# Side-chain swaps in a minibinder against a BrnT family toxin

The target was a BrnT family toxin from Alphaproteobacteria.

Target sequence: MHIMWDWDEDKRQANRLKHGIDFAELEGFDWPNAVTREDTRSDYGERRFISTARLNGRLHVCVWTLRGGQPRIIGLRKANPRERARHAGEEKLH

Starting minibinder: SERIRRGLAFVEMLYMLAAMLRVFYKDPKADGKFKELYDELNVIRDAVKQGDVEKAKEALKKVMGLFKELIASYKEWQKEQAAAQ

Backbone model:
């Protein structure tokens, strides 16, 4: 149970099935060193953010939004090769 | 301990809010103030991990002031961008 993040239970279960990762694993996510971008790939009806940081030593991507002043987790997965390459170039700009 | 865990979860939310603000506030002149904000968030996190409640409270006051300053300057920067169109 986390006090500060919220999530939709259906999205949590979908994320587990699709990526093998439970949203609860976010407790290890390196927010202090995360690089964050807005996700503009589609019109989601709300602003979405993509944060990239290490989780248990491996680079992960967390997709989230802000609703009513509270972060809401939408997705959590391992970074793909392109995302890893992009992150290496962006760490110096953080 | 549950107190430390709750405190760390709260600090993580503050990091996420700072990250969001940085997404929108792209003015390079704000880089130094964002660095101050992240440095002070690190102070809160470390104080919470050590159970140093007074240091965490003091650092939180500074963080809230930095957020307020950044939000105010962001609003002014937005007006400047709109006026320059």
């Amino acid at each position: 149970m986390h006090i500060m993040w919220d999530w939709d239970e259906d999205k949590r279960q979908a994320n587990r099935l699709k990526h093998g990762i439970d949203f609860a694993e976010l407790e290890g996510f390196d927010w202090p060193n995360a690089v964050t971008r807005e996700d503009t790939r589609s019109d989601y009806g709300e602003r979405r953010f993509i944060s990239t940081a290490r989780l248990n030593g491996r680079l992960h991507v967390c997709v989230w939004t802000l609703r009513g002043g509270q972060p809401r987790i939408i997705g959590l997965r391992k970074a793909n090769p392109r995302e890893r390459a992009r992150h290496a170039g962006e760490e110096k700009l953080h | 301990s549950e107190r430390i865990r709750r405190g760390l979860a709260f600090v993580e939310m503050l990091y996420m809010l700072a990250a969001m603000l940085r997404v929108f506030y792209k003015d390079p002149k704000a880089d130094g103030k964002f660095k101050e904000l992240y440095d002070e968030l690190n102070v809160i996190r470390d104080a919470v991990k050590q159970g140093d409640v007074e240091k965490a409270k003091e650092a939180l006051k500074k963080v809230m002031g930095l957020f307020k300053e950044l939000i105010a300057s962001y609003k002014e920067w937005q007006k400047e961008q709109a006026a320059a169109q």

Every structure and binding outcome here came from computation rather than from experimental measurement.

## M20A

Swapping M20 for alanine in the binder's first helix was predicted to boost binding greatly. The methionine had rested against target F49 and L66. Alanine kept only F49, and binder A9 also slipped off target M4. A gain with less contact suggested that the long side chain had crowded this patch. M20A was carried forward in the new incumbent.

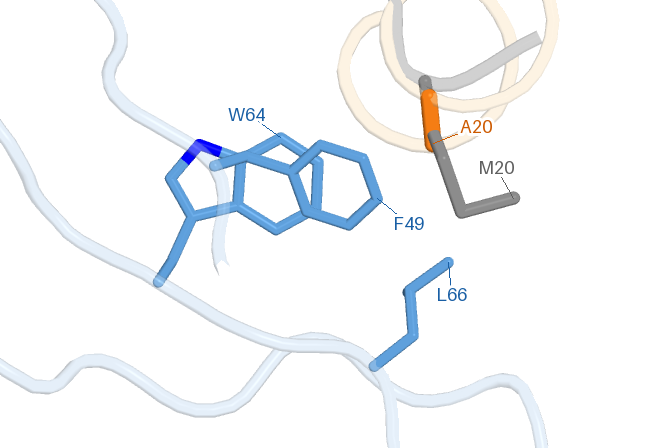
M20A, with the old side chain in gray, the new one in orange, and target F49, W64 and L66 in blue. Here and below, any dashes link polar atoms that lie close in one sampled model; the text counts only contacts that most of the models share.

## A19Q

Next door, A19Q left predicted binding about where it was. Glutamine kept alanine's contact with target T36 and added hydrogen bonds to T36 and the backbone of target W31. Those bonds may only have repaid the cost of taking the amide out of water. The incumbent stayed.

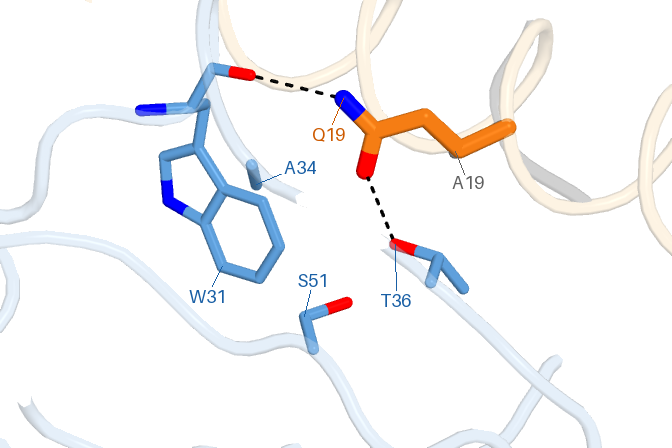
A19Q beside target W31, A34, T36 and S51.

## R6I

The R6I candidate, altered near the start of the first helix, was level with the incumbent by the score. Arginine had only grazed target H2, and isoleucine found no lasting partner, so there was probably little at stake. R6 was retained.

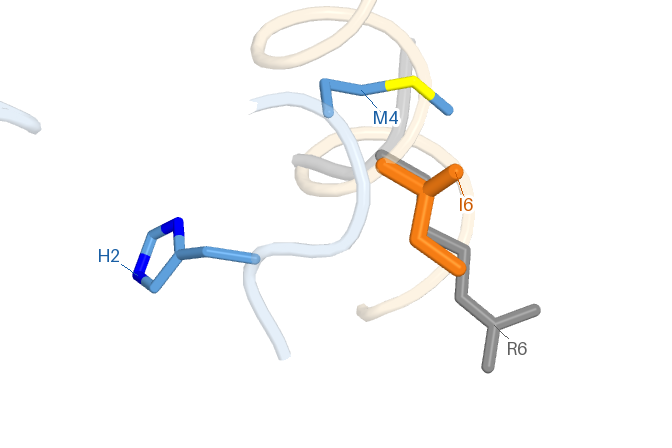
R6I near target H2 and M4.

## M13Y

M13Y, midway along the first helix, was expected to leave affinity essentially unchanged. Like methionine, tyrosine lay against target M4 and P71, and it also hydrogen-bonded to the backbone of target G69. The ring apparently fitted without offering a net advantage, and the swap was not kept.

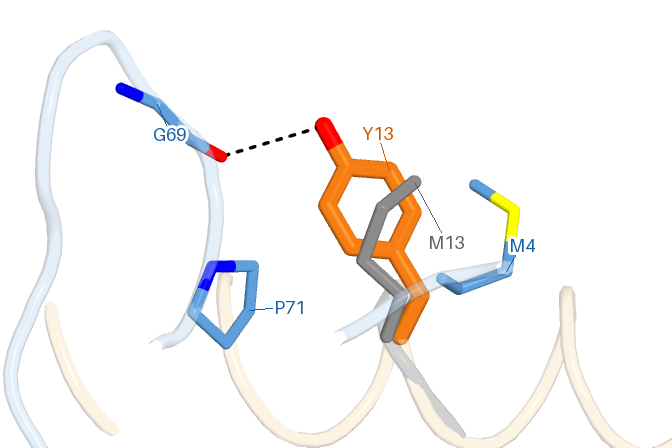
M13Y with target M4, G69 and P71.

## M16S

With M16S, one turn further along, the design was predicted to bind far worse. Methionine had sat in a hydrophobic pocket formed by target W5, W31, W64 and P71. The serine candidate could not be placed reliably on the target, so its contacts were unknown, but a short polar side chain would presumably leave that pocket unfilled. M16 stayed.

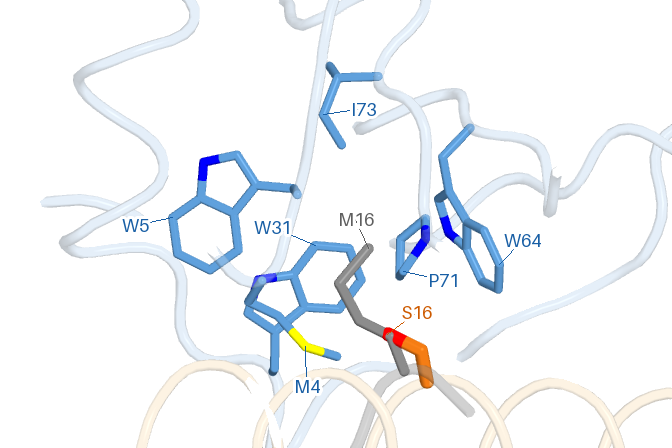
M16S among target W5, W31, W64 and P71.

## E12D

Shortening an acidic side chain in the first helix, E12D, was expected to enhance affinity. In the incumbent, glutamate touched target W31; aspartate touched both W5 and W31. Elsewhere, binder L17 gained target P71, binder A20 gained target W64, and binder R45 gained target P32. Since the charge was unchanged, the shorter side chain may have let the helix settle more closely. E12D joined M20A in the incumbent.

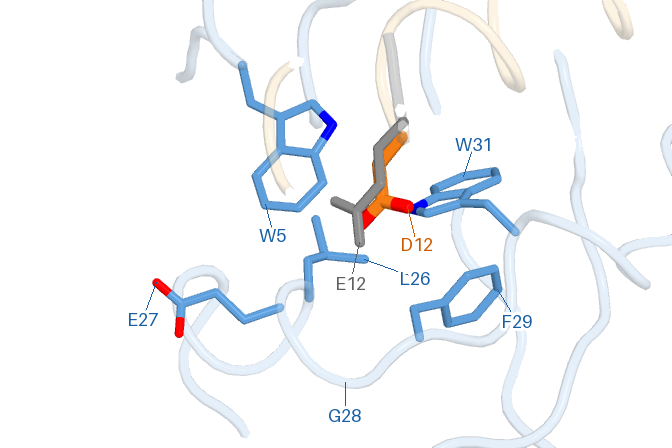
E12D near target W5, E27, F29 and W31.

## M13V and V23F

The candidate combining M13V and V23F, both in the first helix, was far inferior by the score. Binder M13 had touched target P71, and valine added I3, M4 and W5. Binder V23 had lain across target T36, R37, E38 and F49, whereas phenylalanine lost T36 and R37 and reached R47. The ring may have been too bulky for that strand surface, although this pair alone could not separate the swaps. Neither was kept.

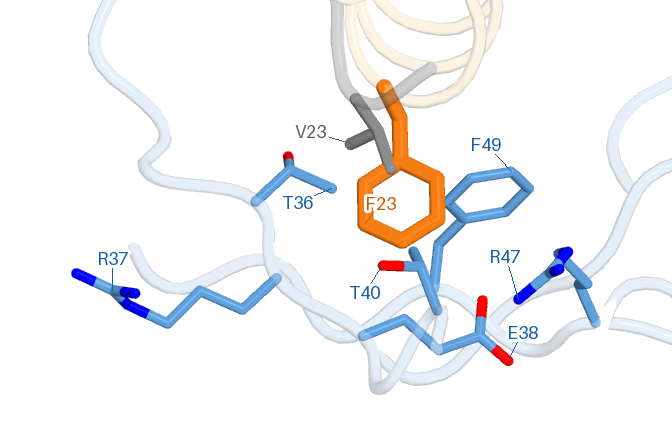
V23F against target T36, R37, E38, R47 and F49.

## A9L and F24M

Together, A9L and F24M, toward opposite ends of the first helix, were predicted to boost binding. Alanine had scarcely reached target M4, while leucine lay against target W5 and E27. Methionine preserved phenylalanine's contacts with target R47 and F49, though binder V23 lost target E38. Extra burial at position 9 or a more flexible fit at 24 could explain the gain, but neither was tested alone. Both entered the incumbent.

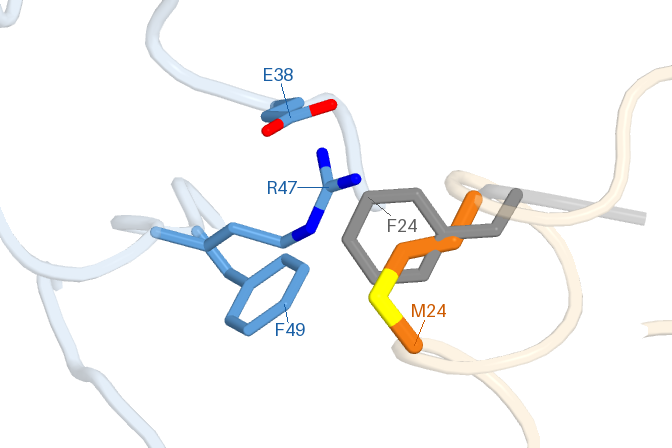
F24M beside target E38, R47 and F49.

## M16Y and V23T

Pairing M16Y with V23T was expected to reduce affinity sharply. Binder M16 had occupied the tryptophan-lined pocket and binder V23 had covered target T36 and F49, but the new complex was too uncertain to read contacts from. Each swap brought a hydroxyl to a previously nonpolar side chain, and either might have been responsible. The incumbent stood.

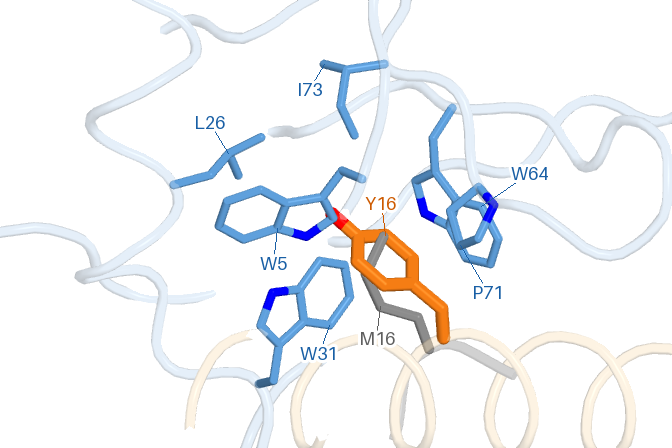
M16Y with target W5, W31, W64 and P71.

## M13V

On its own, M13V made no appreciable difference to predicted binding and was not adopted. Valine kept methionine's contacts with target M4 and P71 and added I3. This pointed to V23F as the likelier cause of the large loss when the two were paired, although the incumbent had changed since then.

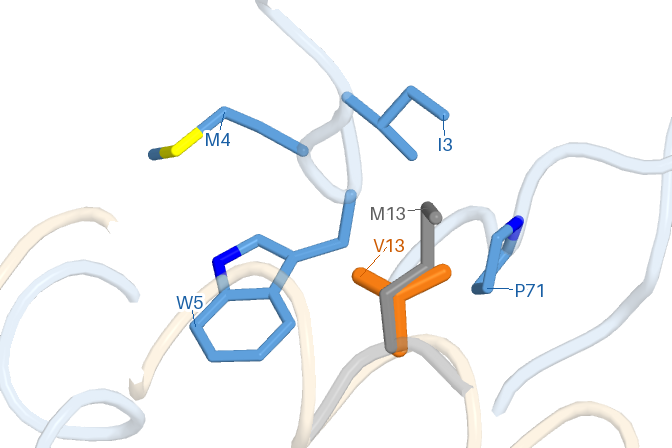
M13V near target I3, M4, W5 and P71.

## M13F

The M13F candidate was predicted to bind about as well as the incumbent. Phenylalanine met the same target residues as methionine, M4 and P71, while binder L17 lost its contact with P71. Position 13 thus seemed to accept flexible, branched and aromatic side chains alike. Methionine remained.

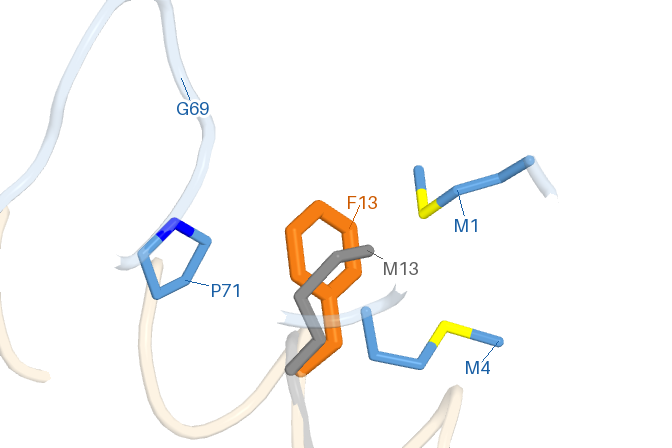
M13F with target M1, M4, G69 and P71.

## L9H and M16F

L9H combined with M16F was predicted to diminish binding. Histidine gave up leucine's contact with target E27, touched target M4 and W5, and hydrogen-bonded to W5. Phenylalanine kept methionine's pocket partners and also reached target L26 and I73. However, binder R5 lost its salt bridge to target E27, and binder M24 lost target F49. Either swap may have shifted the helix at the expense of its ends, and both were dropped.

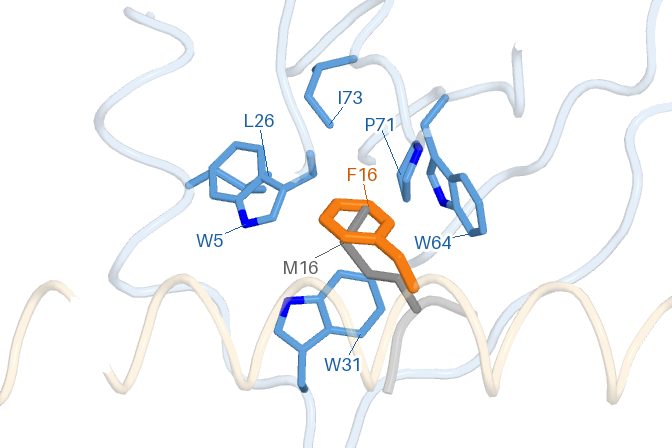
M16F among target W5, L26, W31, W64, P71 and I73.

## Y15H and A20F

A candidate carrying Y15H and A20F in the first helix was inferior by the score. Histidine retained tyrosine's contacts with target W31 and P32. Phenylalanine kept target F49 but exchanged alanine's W64 contact for L66, the same partners that binder M20 once had. That fitted a preference for a small residue at 20, though the smaller, more polar ring at 15 could also have contributed. Neither was retained.

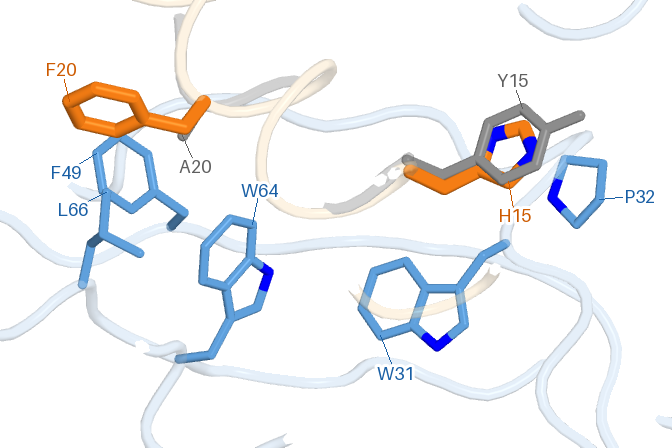
A20F and Y15H beside target W31, P32, F49, W64 and L66.

## A19Q on the updated incumbent

In this later background, A19Q was again neutral by the score. Glutamine once more supplemented alanine's contact with target T36 by hydrogen-bonding to T36 and the target's W31 backbone. The bonds were reproducible in the models but brought no evident benefit, so A19 stayed.

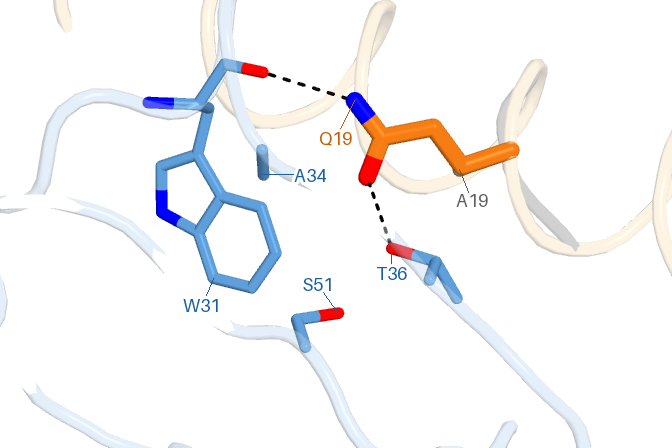
A19Q with target W31, A34, T36 and S51.

## G7L

Predicted binding hardly moved with G7L, early in the first helix. Neither glycine nor leucine made a persistent contact with the target. Leucine generally favors a helix more than glycine does, but no benefit showed here, and G7 was kept.

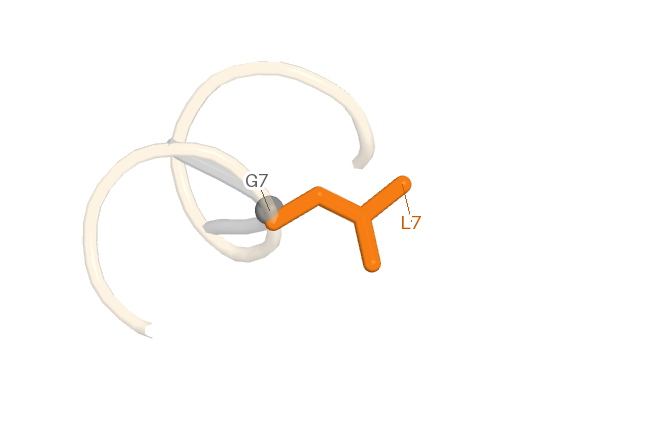
G7L, with no target residue close enough to be drawn.

## M16I and M24Y

The design with M16I and M24Y was predicted to bind worse. Isoleucine still touched target W5, W31, W64 and P71, and tyrosine still touched target R47 and F49. Binder L17 lost target P71 while binder V23 regained target E38, so the contacts gave no clear explanation. A branched side chain might fit the pocket less well than methionine, but the swaps were not separated. Both methionines stayed.

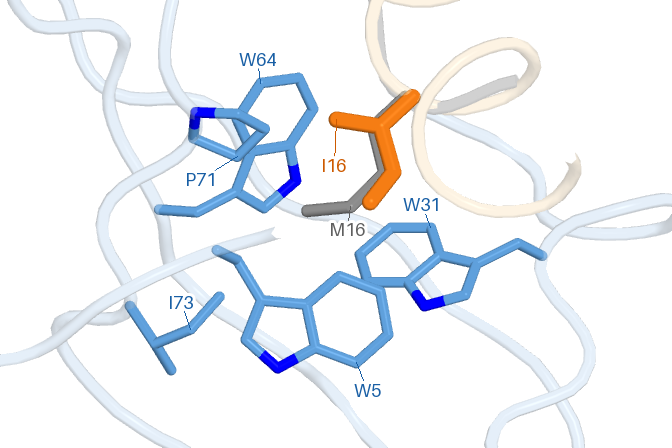
M16I among target W5, W31, W64, P71 and I73.

## A19N

A19N was expected neither to enhance nor to reduce affinity appreciably. Asparagine held alanine's contact with target T36 and added a hydrogen bond to it. As with glutamine, the bond may simply have replaced one to water. The incumbent was unchanged.

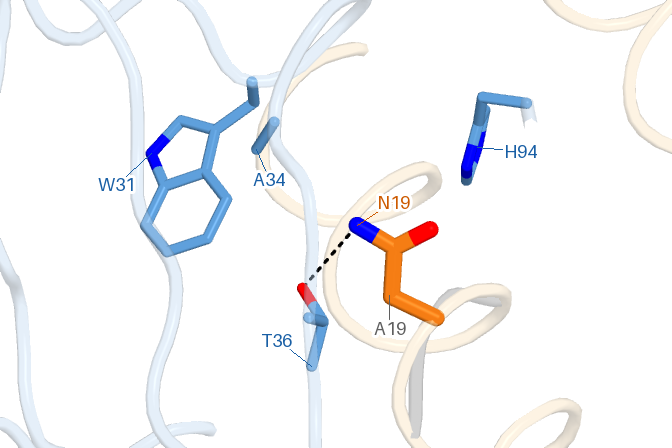
A19N near target W31, A34, T36 and H94.

## G32K and Q81K

G32K in the second helix and Q81K in the third gave a candidate comparable to the incumbent by the score. Neither position engaged the target steadily before or after, which probably explained why the added charges mattered little. The lysines were not carried forward.

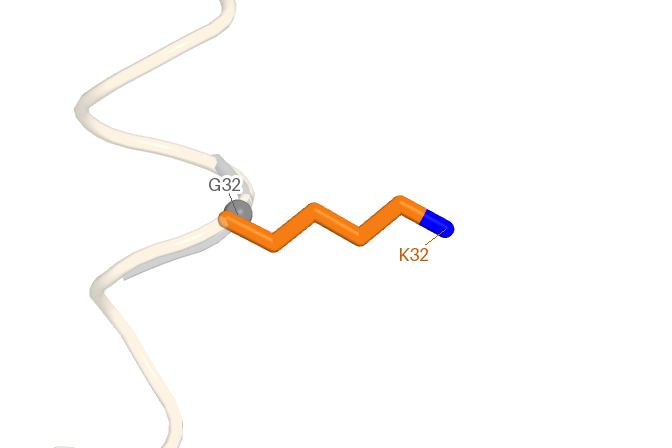
G32K, with no target residue near enough to be shown.

## The final design

The best design carried A9L, E12D, M20A and F24M. It was predicted to bind far better than the start, and its interface was modelled with confidence.

Final sequence: SERIRRGLLFVDMLYMLAAALRVMYKDPKADGKFKELYDELNVIRDAVKQGDVEKAKEALKKVMGLFKELIASYKEWQKEQAAAQ

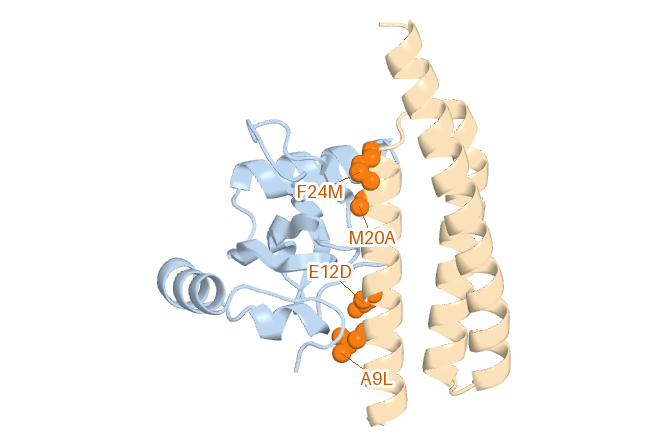
The whole final complex, with the target in pale blue, the binder in pale orange, and the A9L, E12D, M20A and F24M side chains as orange spheres.

## What the target wants from a binder

The predictions favored a largely hydrophobic face on the binder's first helix, centered on M16 in the pocket of target W5, W31, W64 and P71. Every candidate that replaced this methionine fared worse, though only serine was tested alone. Nearby, shorter side chains were preferred: alanine at 20, against target F49 and W64, and aspartate at 12, against target W5 and W31.

Toward the helix ends, binder L9 against target W5 and E27 and binder M24 against target R47 and F49 were favored as a pair. Compact, nonpolar valine appeared to suit position 23, over target T36 and F49. Binder F10, Y15 and L17 extended the packed surface, and salt bridges flanked it, from binder R5 to target E27 and from binder K26 to target E38.

The predictions argued against a small polar residue at 16, against bulk at 20 and probably against a large ring at 23. Positions 13 and 19 tolerated several side chains without rewarding extra hydrogen bonds, and swaps away from the interface changed little. Overall, fit seemed to matter more to predicted binding than added contacts did.